Q: What are the starting molecules, and how do they sit together?

A: The target is a PemK/MazF family toxin from Leuconostoc: MRDEQVPEMKIYTVDIPYEDIPGSKYRPALVIGMRNGYINVLKITKEHDEKSKAIQDIYYKIEEWQEAGLKVQSYVDCHRTYNVSQDYILRNQPKGELTSKDKTKLFAFVHKLLKAGKIK

The binder is a nanobody, numbered sequentially along its chain: EVQLVESGGGLVQAGGSLRLSCAASGSGFRFAPVGWYRQAPGKQRVVVASIFSDGSTEYSNSVKGRFTISRDNAKNTVYLQMNSLKPEDTAVYYCWLGRLLQPAYWGQGTQVTVSS

Backbone model:
């Protein structure tokens, strides 16, 4: 897959490993780029209220989640990227895409986090 | 890969002006930070100017008041207006486009040479 073919800012349902325990779960994920032959994604989650304040501060609240193809209020987890195979993305269709409003706000949100040293 | 194509470089007398352009192919331009770095011979690449998704700008102290960055989202283009050019501004000027938690895209560069 050439770089211009990468479906940046589209949302796919992707198998994402759990951070703290064995196993994985299919969940929405936002395509942000490609590196070393893998598609890179950010996890999208509905699990916000039970996280620590520090974790809540690095979750971007999606404002137009219905228009993006999501079924419930969802958040972009901005602290960690995950790898997805190119073959998986090529064989599947996106479930949606962030709206222009959310794209603009997400870039600003990530910039603020990087500037404040809250993510790397 | 997204392509960034710089233009507008060249040879100019000290005190003169040049306008650099950088056209981006691909998605995400209007949502991402964009800007300019420069690299003088034998030196490290350093920031010149940046324009962010909220429209805010940042300039290095060496160019503040002389250079102006702007963007045209309809044309996917960022500009650098360079006034009151000095021999110290001689460098290859690189356009860059930021990404979410990924290495930026870089252009091939355009040479600016300011003669005394």
């Amino acid at each position: 897959m050439r770089d211009e073919q990468v479906p940046e800012m589209k949302i796919y349902t992707v198998d994402i490993p759990y951070e703290d325990i064995p196993g994985s779960k299919y969940r929405p994920a936002l395509v942000i780029g490609m590196r070393n032959g893998y598609i890179n994604v950010l996890k999208i989650t509905k699990e916000h209220d039970e996280k620590s304040k520090a974790i809540q501060d690095i979750y971007y609240k999606i404002e137009e989640w219905q228009e993006a193809g999501l079924k419930v209020q969802s958040y972009v987890d901005c602290h960690r990227t995950y790898n997805v195979s190119q073959d998986y993305i090529l064989r599947n269709q996106p479930k949606g895409e962030l709206t222009s409003k959310d794209k603009t706000k997400l870039f600003a949100f990530v910039h603020k986090l990087l500037k404040a040293g809250k993510i790397k | 890969e997204v392509q960034l194509v710089e233009s507008g470089g060249g040879l100019v007398q000290a005190g003169g002006s040049l306008r650099l352009s950088c056209a981006a192919s691909g998605s995400g331009f209007r949502f991402a930070p964009v800007g300019w770095y420069r690299q003088a011979p034998g030196k490290q690449r350093v920031v010149v100017a940046s324009i962010f998704s909220d429209g805010s700008t940042e300039y290095s102290n060496s160019v503040k008041g002389r250079f102006t960055i702007s963007r045209d989202n309809a044309k996917n283009t960022v500009y650098l207006q360079m006034n009151s050019l000095k021999p110290e501004d001689t460098a290859v000027y690189y356009c860059w486009l930021g990404r979410l938690l990924q290495p930026a895209y870089w252009g091939q560069g355009t040479q600016v040479t300011v003669s005394s």

No experiments lie behind these structures and outcomes, which are all computed. The binder's CDR1 lies along a target helix, with Phe31, Ala32 and Pro33 against target Phe107, while Phe52 in CDR2 meets target His111. In CDR3, Leu100 and Leu101 cover hydrophobic surface between that helix and the target's strands.

Q: What does the first round, F52Y+L100I, do?

A: It ranks about level with the start, which stays the working design. Tyr52 rests on target His111 as phenylalanine does. Ile100 loses target Met9 but keeps Ile32, Leu106, Phe107 and Val110, so both mutations largely preserve the packing.

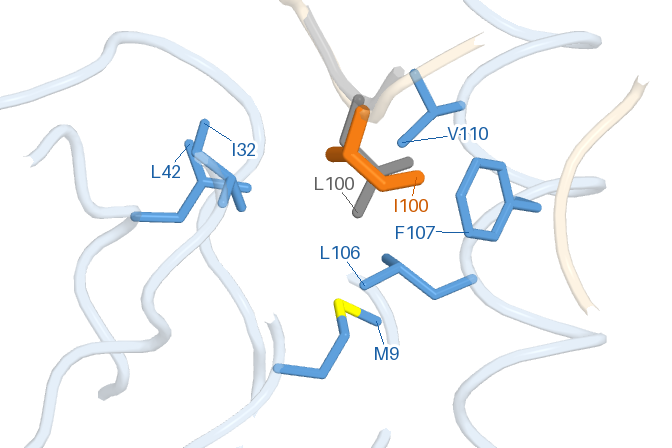
L100I near target Met9, Ile32 and Phe107, with the old side chain gray, the new one orange and target residues blue. Dashes in these pictures mark polar contacts in a single prediction; the text follows the consensus of the predictions, so the two can differ.

Q: And Y105F, in CDR3?

A: Predicted binding is essentially unchanged, so Tyr105 stays. Removing the hydroxyl removes a hydrogen bond to target Glu8, which apparently contributes little.

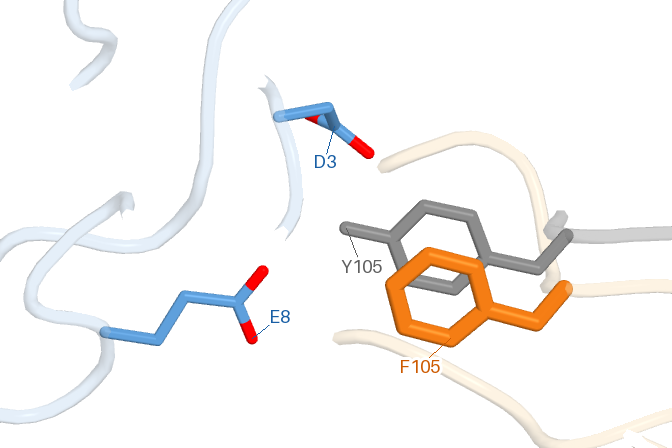
Y105F with target Asp3 and Glu8.

Q: What about S53G, in CDR2?

A: It ranks higher and becomes the working design. Serine and glycine both only graze target Thr104, though binder Leu101 gains contact with target Thr81. Local contacts don't explain the gain; glycine may allow a backbone shape that suits the loop.

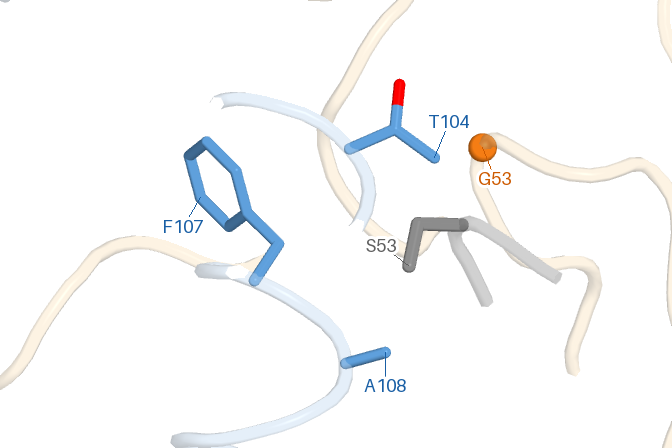
S53G with target Thr104, Phe107 and Ala108.

Q: How does G28I+F52D fare?

A: Predicted binding is stronger, and both mutations carry forward. In CDR1, Ile28 reaches target Phe107, where glycine has no steady contact. Asp52 gives up target His111 and only brushes Ala108, while binder Pro33 now meets His111. The added hydrophobic contact may help, but neither mutation can be credited alone.

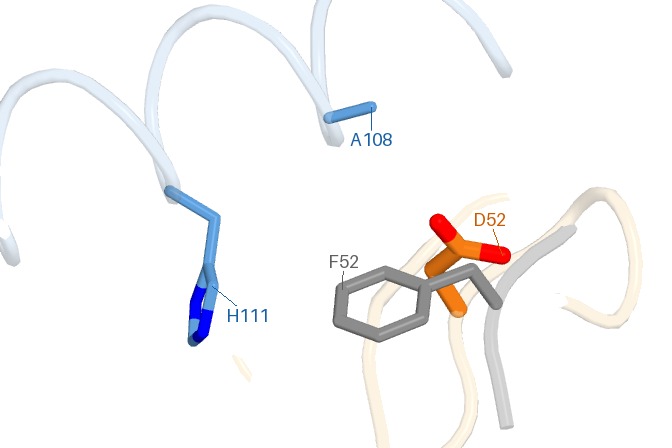
F52D with target Ala108 and His111.

Q: What happens with Q102R, in CDR3?

A: The ranking hardly moves, and Gln102 stays. Arginine keeps glutamine's packing on target Ile32 and hydrogen bond to Asn40, and adds a bond to the target's Met34 backbone. Its positive charge lies near target Arg35, however, which may cancel that benefit.

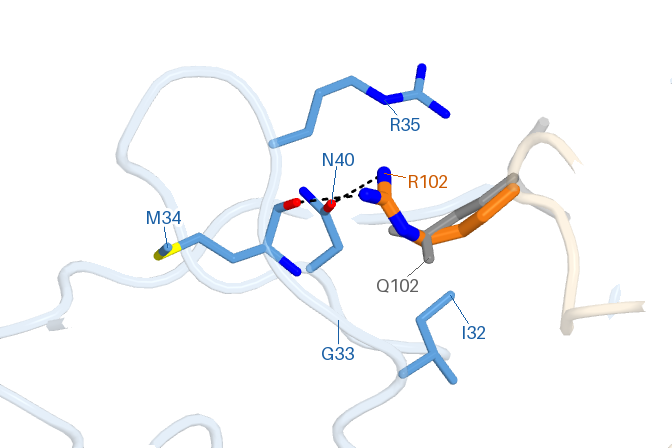
Q102R with target Ile32, Met34, Arg35 and Asn40.

Q: And R99K, in the same loop?

A: This ranks lower and is dropped. Arg99 only skims target Phe107 and Val110, whereas lysine forms a salt bridge with target Glu8. Binder Leu101 meanwhile loses target Arg80, so the new charge pair may come at the expense of the loop's fit.

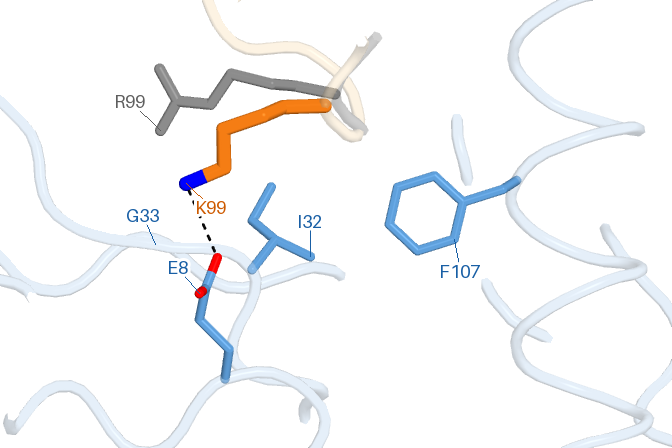
R99K with target Glu8 and Phe107.

Q: What does L101H do?

A: It makes no clear difference to the ranking, so Leu101 remains. Histidine keeps most of leucine's contacts, including target Leu42, Val110 and Ile119, and hydrogen-bonds to the target's Cys78 backbone. Lost packing, of this residue on target Arg80 and of binder Gln102 on target Ile32, may offset that bond.

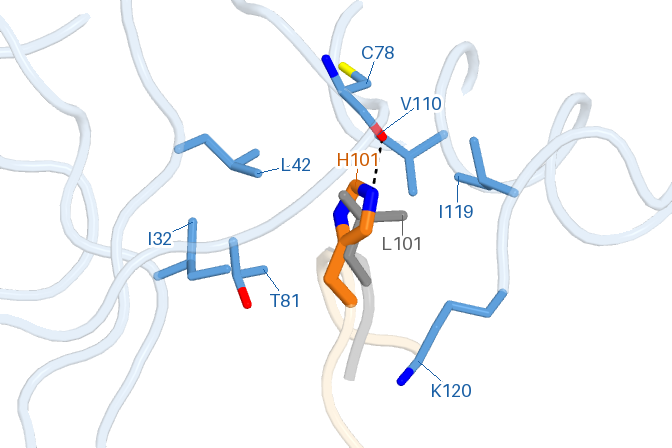
L101H with target Leu42, Cys78, Val110 and Ile119.

Q: What about A32Y+E58L?

A: Predicted binding is far weaker, and neither is kept. Tyr32 adds target Met9 to alanine's Phe107 contact, but binder Ile28 and Phe31 lose Phe107, and Pro33 loses target His111. In CDR2, Leu58 forfeits glutamate's salt bridge to target Lys115. A displaced CDR1, the missing charge pair, or both could be responsible.

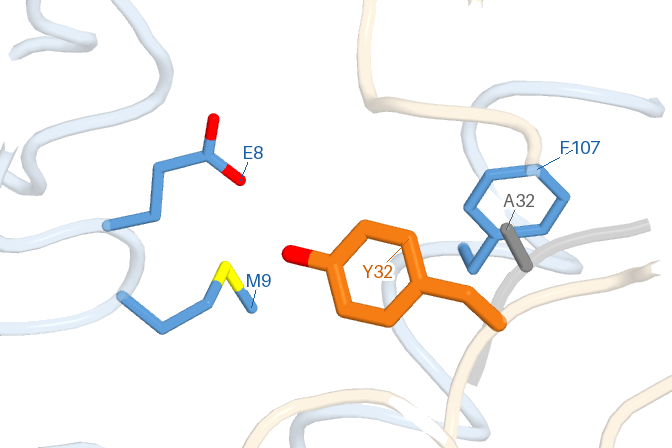
A32Y with target Glu8, Met9 and Phe107.

Q: How does P33V, in CDR1, turn out?

A: It ranks higher and joins the working design. Proline touches target Phe107 and His111; valine touches only His111, and binder Ile28 also leaves Phe107. The contacts offer no explanation, though valine may suit the local backbone better.

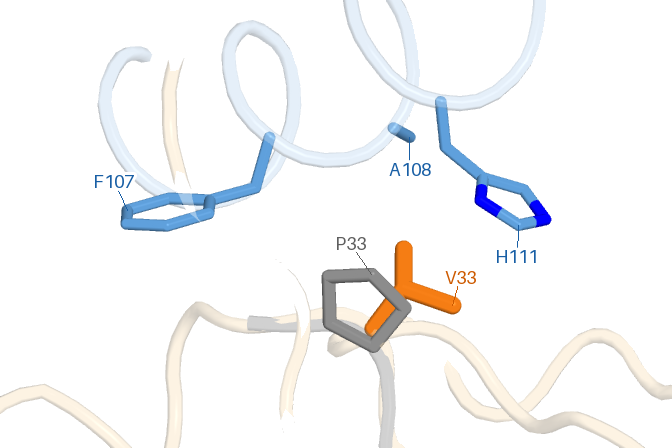
P33V with target Phe107, Ala108 and His111.

Q: And P103L, in CDR3?

A: Weaker binding is predicted, so Pro103 stays. Proline rests against target Arg35, which leucine scarcely reaches. Neighbouring Gln102 loses its hold on target Ile32 and Asn40, suggesting that proline's rigid ring keeps this loop in position.

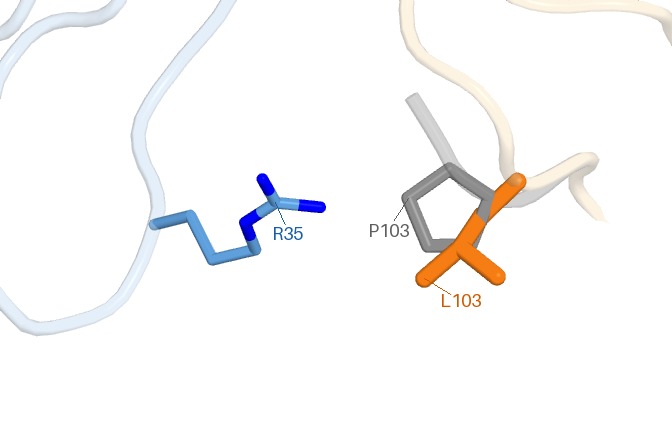
P103L with target Arg35.

Q: What comes of V33P+G53S?

A: Restoring these starting residues ranks far lower, and the working design stands. Pro33 lacks valine's contact with target His111, while Ser53, like glycine, hardly meets target Thr104. Binder Trp96 also loses its packing on His111, and Gln102 its bond to target Asn40. This round cannot divide the cost between the mutations.

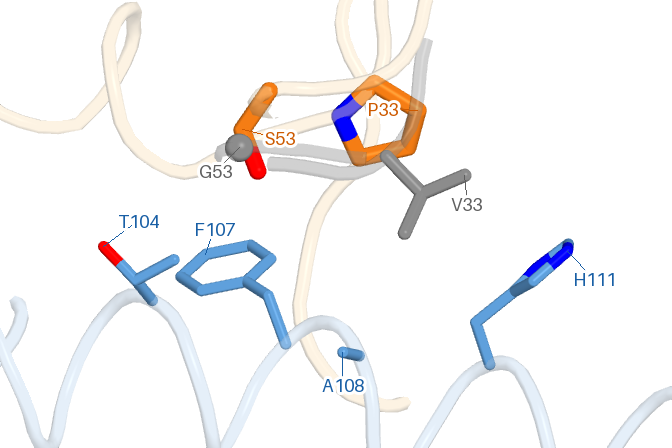
V33P+G53S with target Thr104, Phe107 and His111.

Q: What about I28Y+L100P?

A: The pair ranks lower and is set aside. Tyr28 lies against target Glu8, which isoleucine only grazes. Pro100 keeps target Phe107 and Val110 but loses Met9, Ile32 and Leu106. Poorer filling of that hydrophobic patch is a plausible cause, though the mutations are not separated.

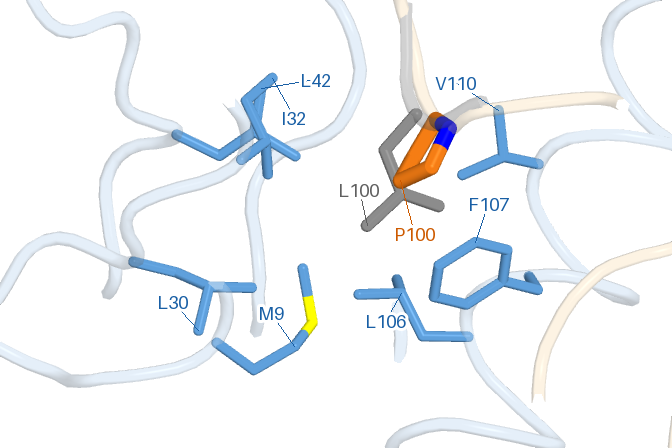
L100P with target Met9, Ile32, Leu106, Phe107 and Val110.

Q: And L100Y by itself?

A: Predicted binding weakens, so Leu100 is retained. Tyrosine hydrogen-bonds to the target's Lys103 backbone and keeps most of leucine's contacts, but loses target Val110. The patch seems to suit a branched aliphatic side chain better than a long ring with a polar tip.

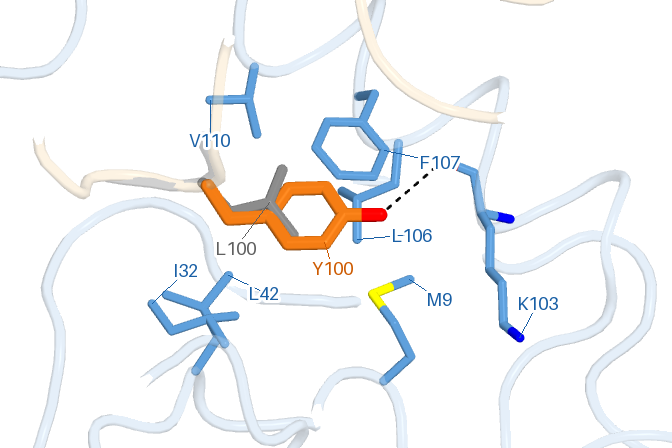
L100Y with target Lys103, Phe107 and Val110.

Q: What does V33L do?

A: The design ranks far lower, and Val33 stays. Leucine still meets target His111, but binder Trp96 no longer does. The longer side chain may crowd this spot, leaving valine the better fit.

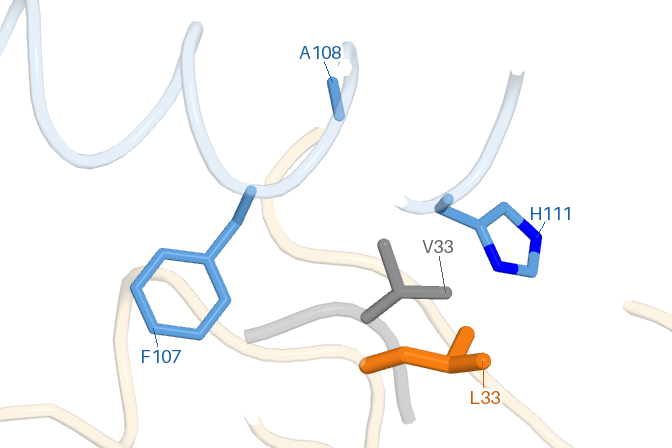
V33L with target Phe107, Ala108 and His111.

Q: How does G53S fare alone?

A: Much weaker binding is predicted, so Gly53 is kept. Either residue makes only glancing contact with target Thr104. With serine, binder Trp96 loses target His111, while Ile28 and Phe31 gain contacts along the helix. Together with round three, this suggests glycine acts indirectly, through how the loops sit.

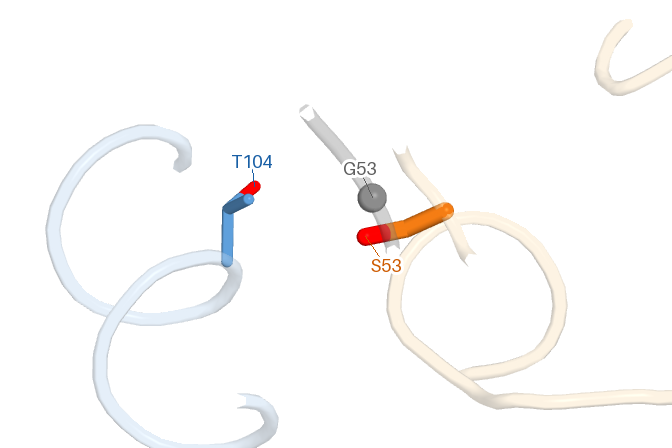
G53S with target Thr104.

Q: And Q102N?

A: It ranks about the same, leaving Gln102 in place. The shorter amide keeps the hydrogen bond to target Asn40 and trades packing on target Ile32 for Arg35, apparently an even exchange.

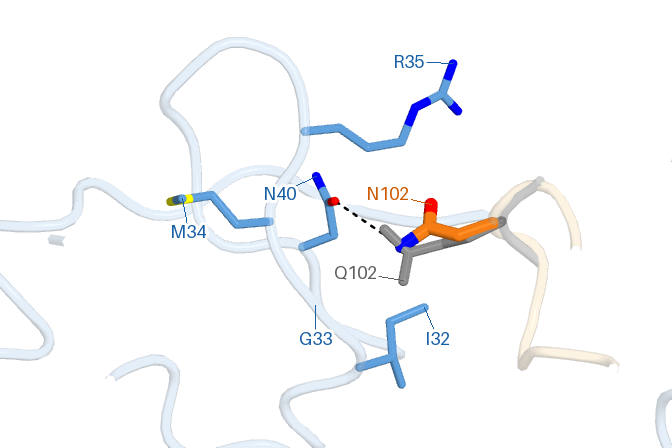
Q102N with target Ile32, Arg35 and Asn40.

Q: Which design is best overall?

A: The one carrying G28I+P33V+F52D+S53G, which ranks far higher than the start and has a confidently predicted interface: EVQLVESGGGLVQAGGSLRLSCAASGSIFRFAVVGWYRQAPGKQRVVVASIDGDGSTEYSNSVKGRFTISRDNAKNTVYLQMNSLKPEDTAVYYCWLGRLLQPAYWGQGTQVTVSS

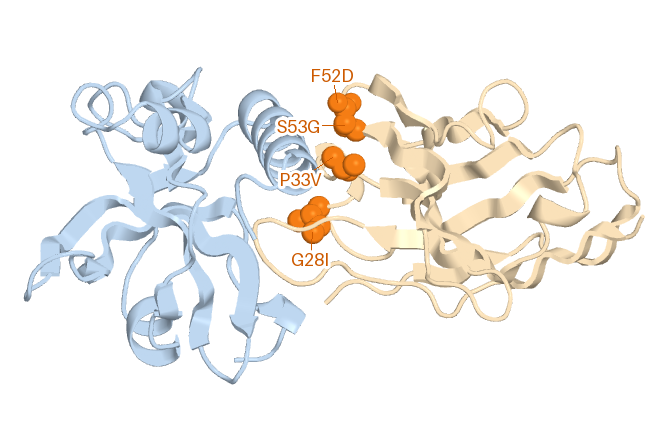
The final complex, target pale blue and binder pale orange, with side chains that differ from the start as orange spheres.

Q: What does this target want from a binder?

A: The predictions favor hydrophobic cover for its helix and neighbouring strands. Binder Leu100 fills the patch around target Met9, Ile32, Leu106, Phe107 and Val110, where a branched aliphatic residue seems best. Leu101 covers target Leu42, Cys78, Val110 and Ile119, with histidine tolerated. Binder Phe31 and Ala32 lie on target Phe107, while compact Val33 and aromatic Trp96 meet target His111.

Around that core, they favor glycine at binder position 53, proline at 103, and a side chain at 102 that can hydrogen-bond to target Asn40. Binder Glu58 pairs with target Lys115, though its separate value is untested, as is that of Ile28 or Asp52.

They disfavor leucine at binder position 33 or 103, serine at 53, lysine at 99 and tyrosine at 100. Added hydrogen bonds and salt bridges do not pay here when packing is lost, and every large drop coincides with a lost contact to target His111.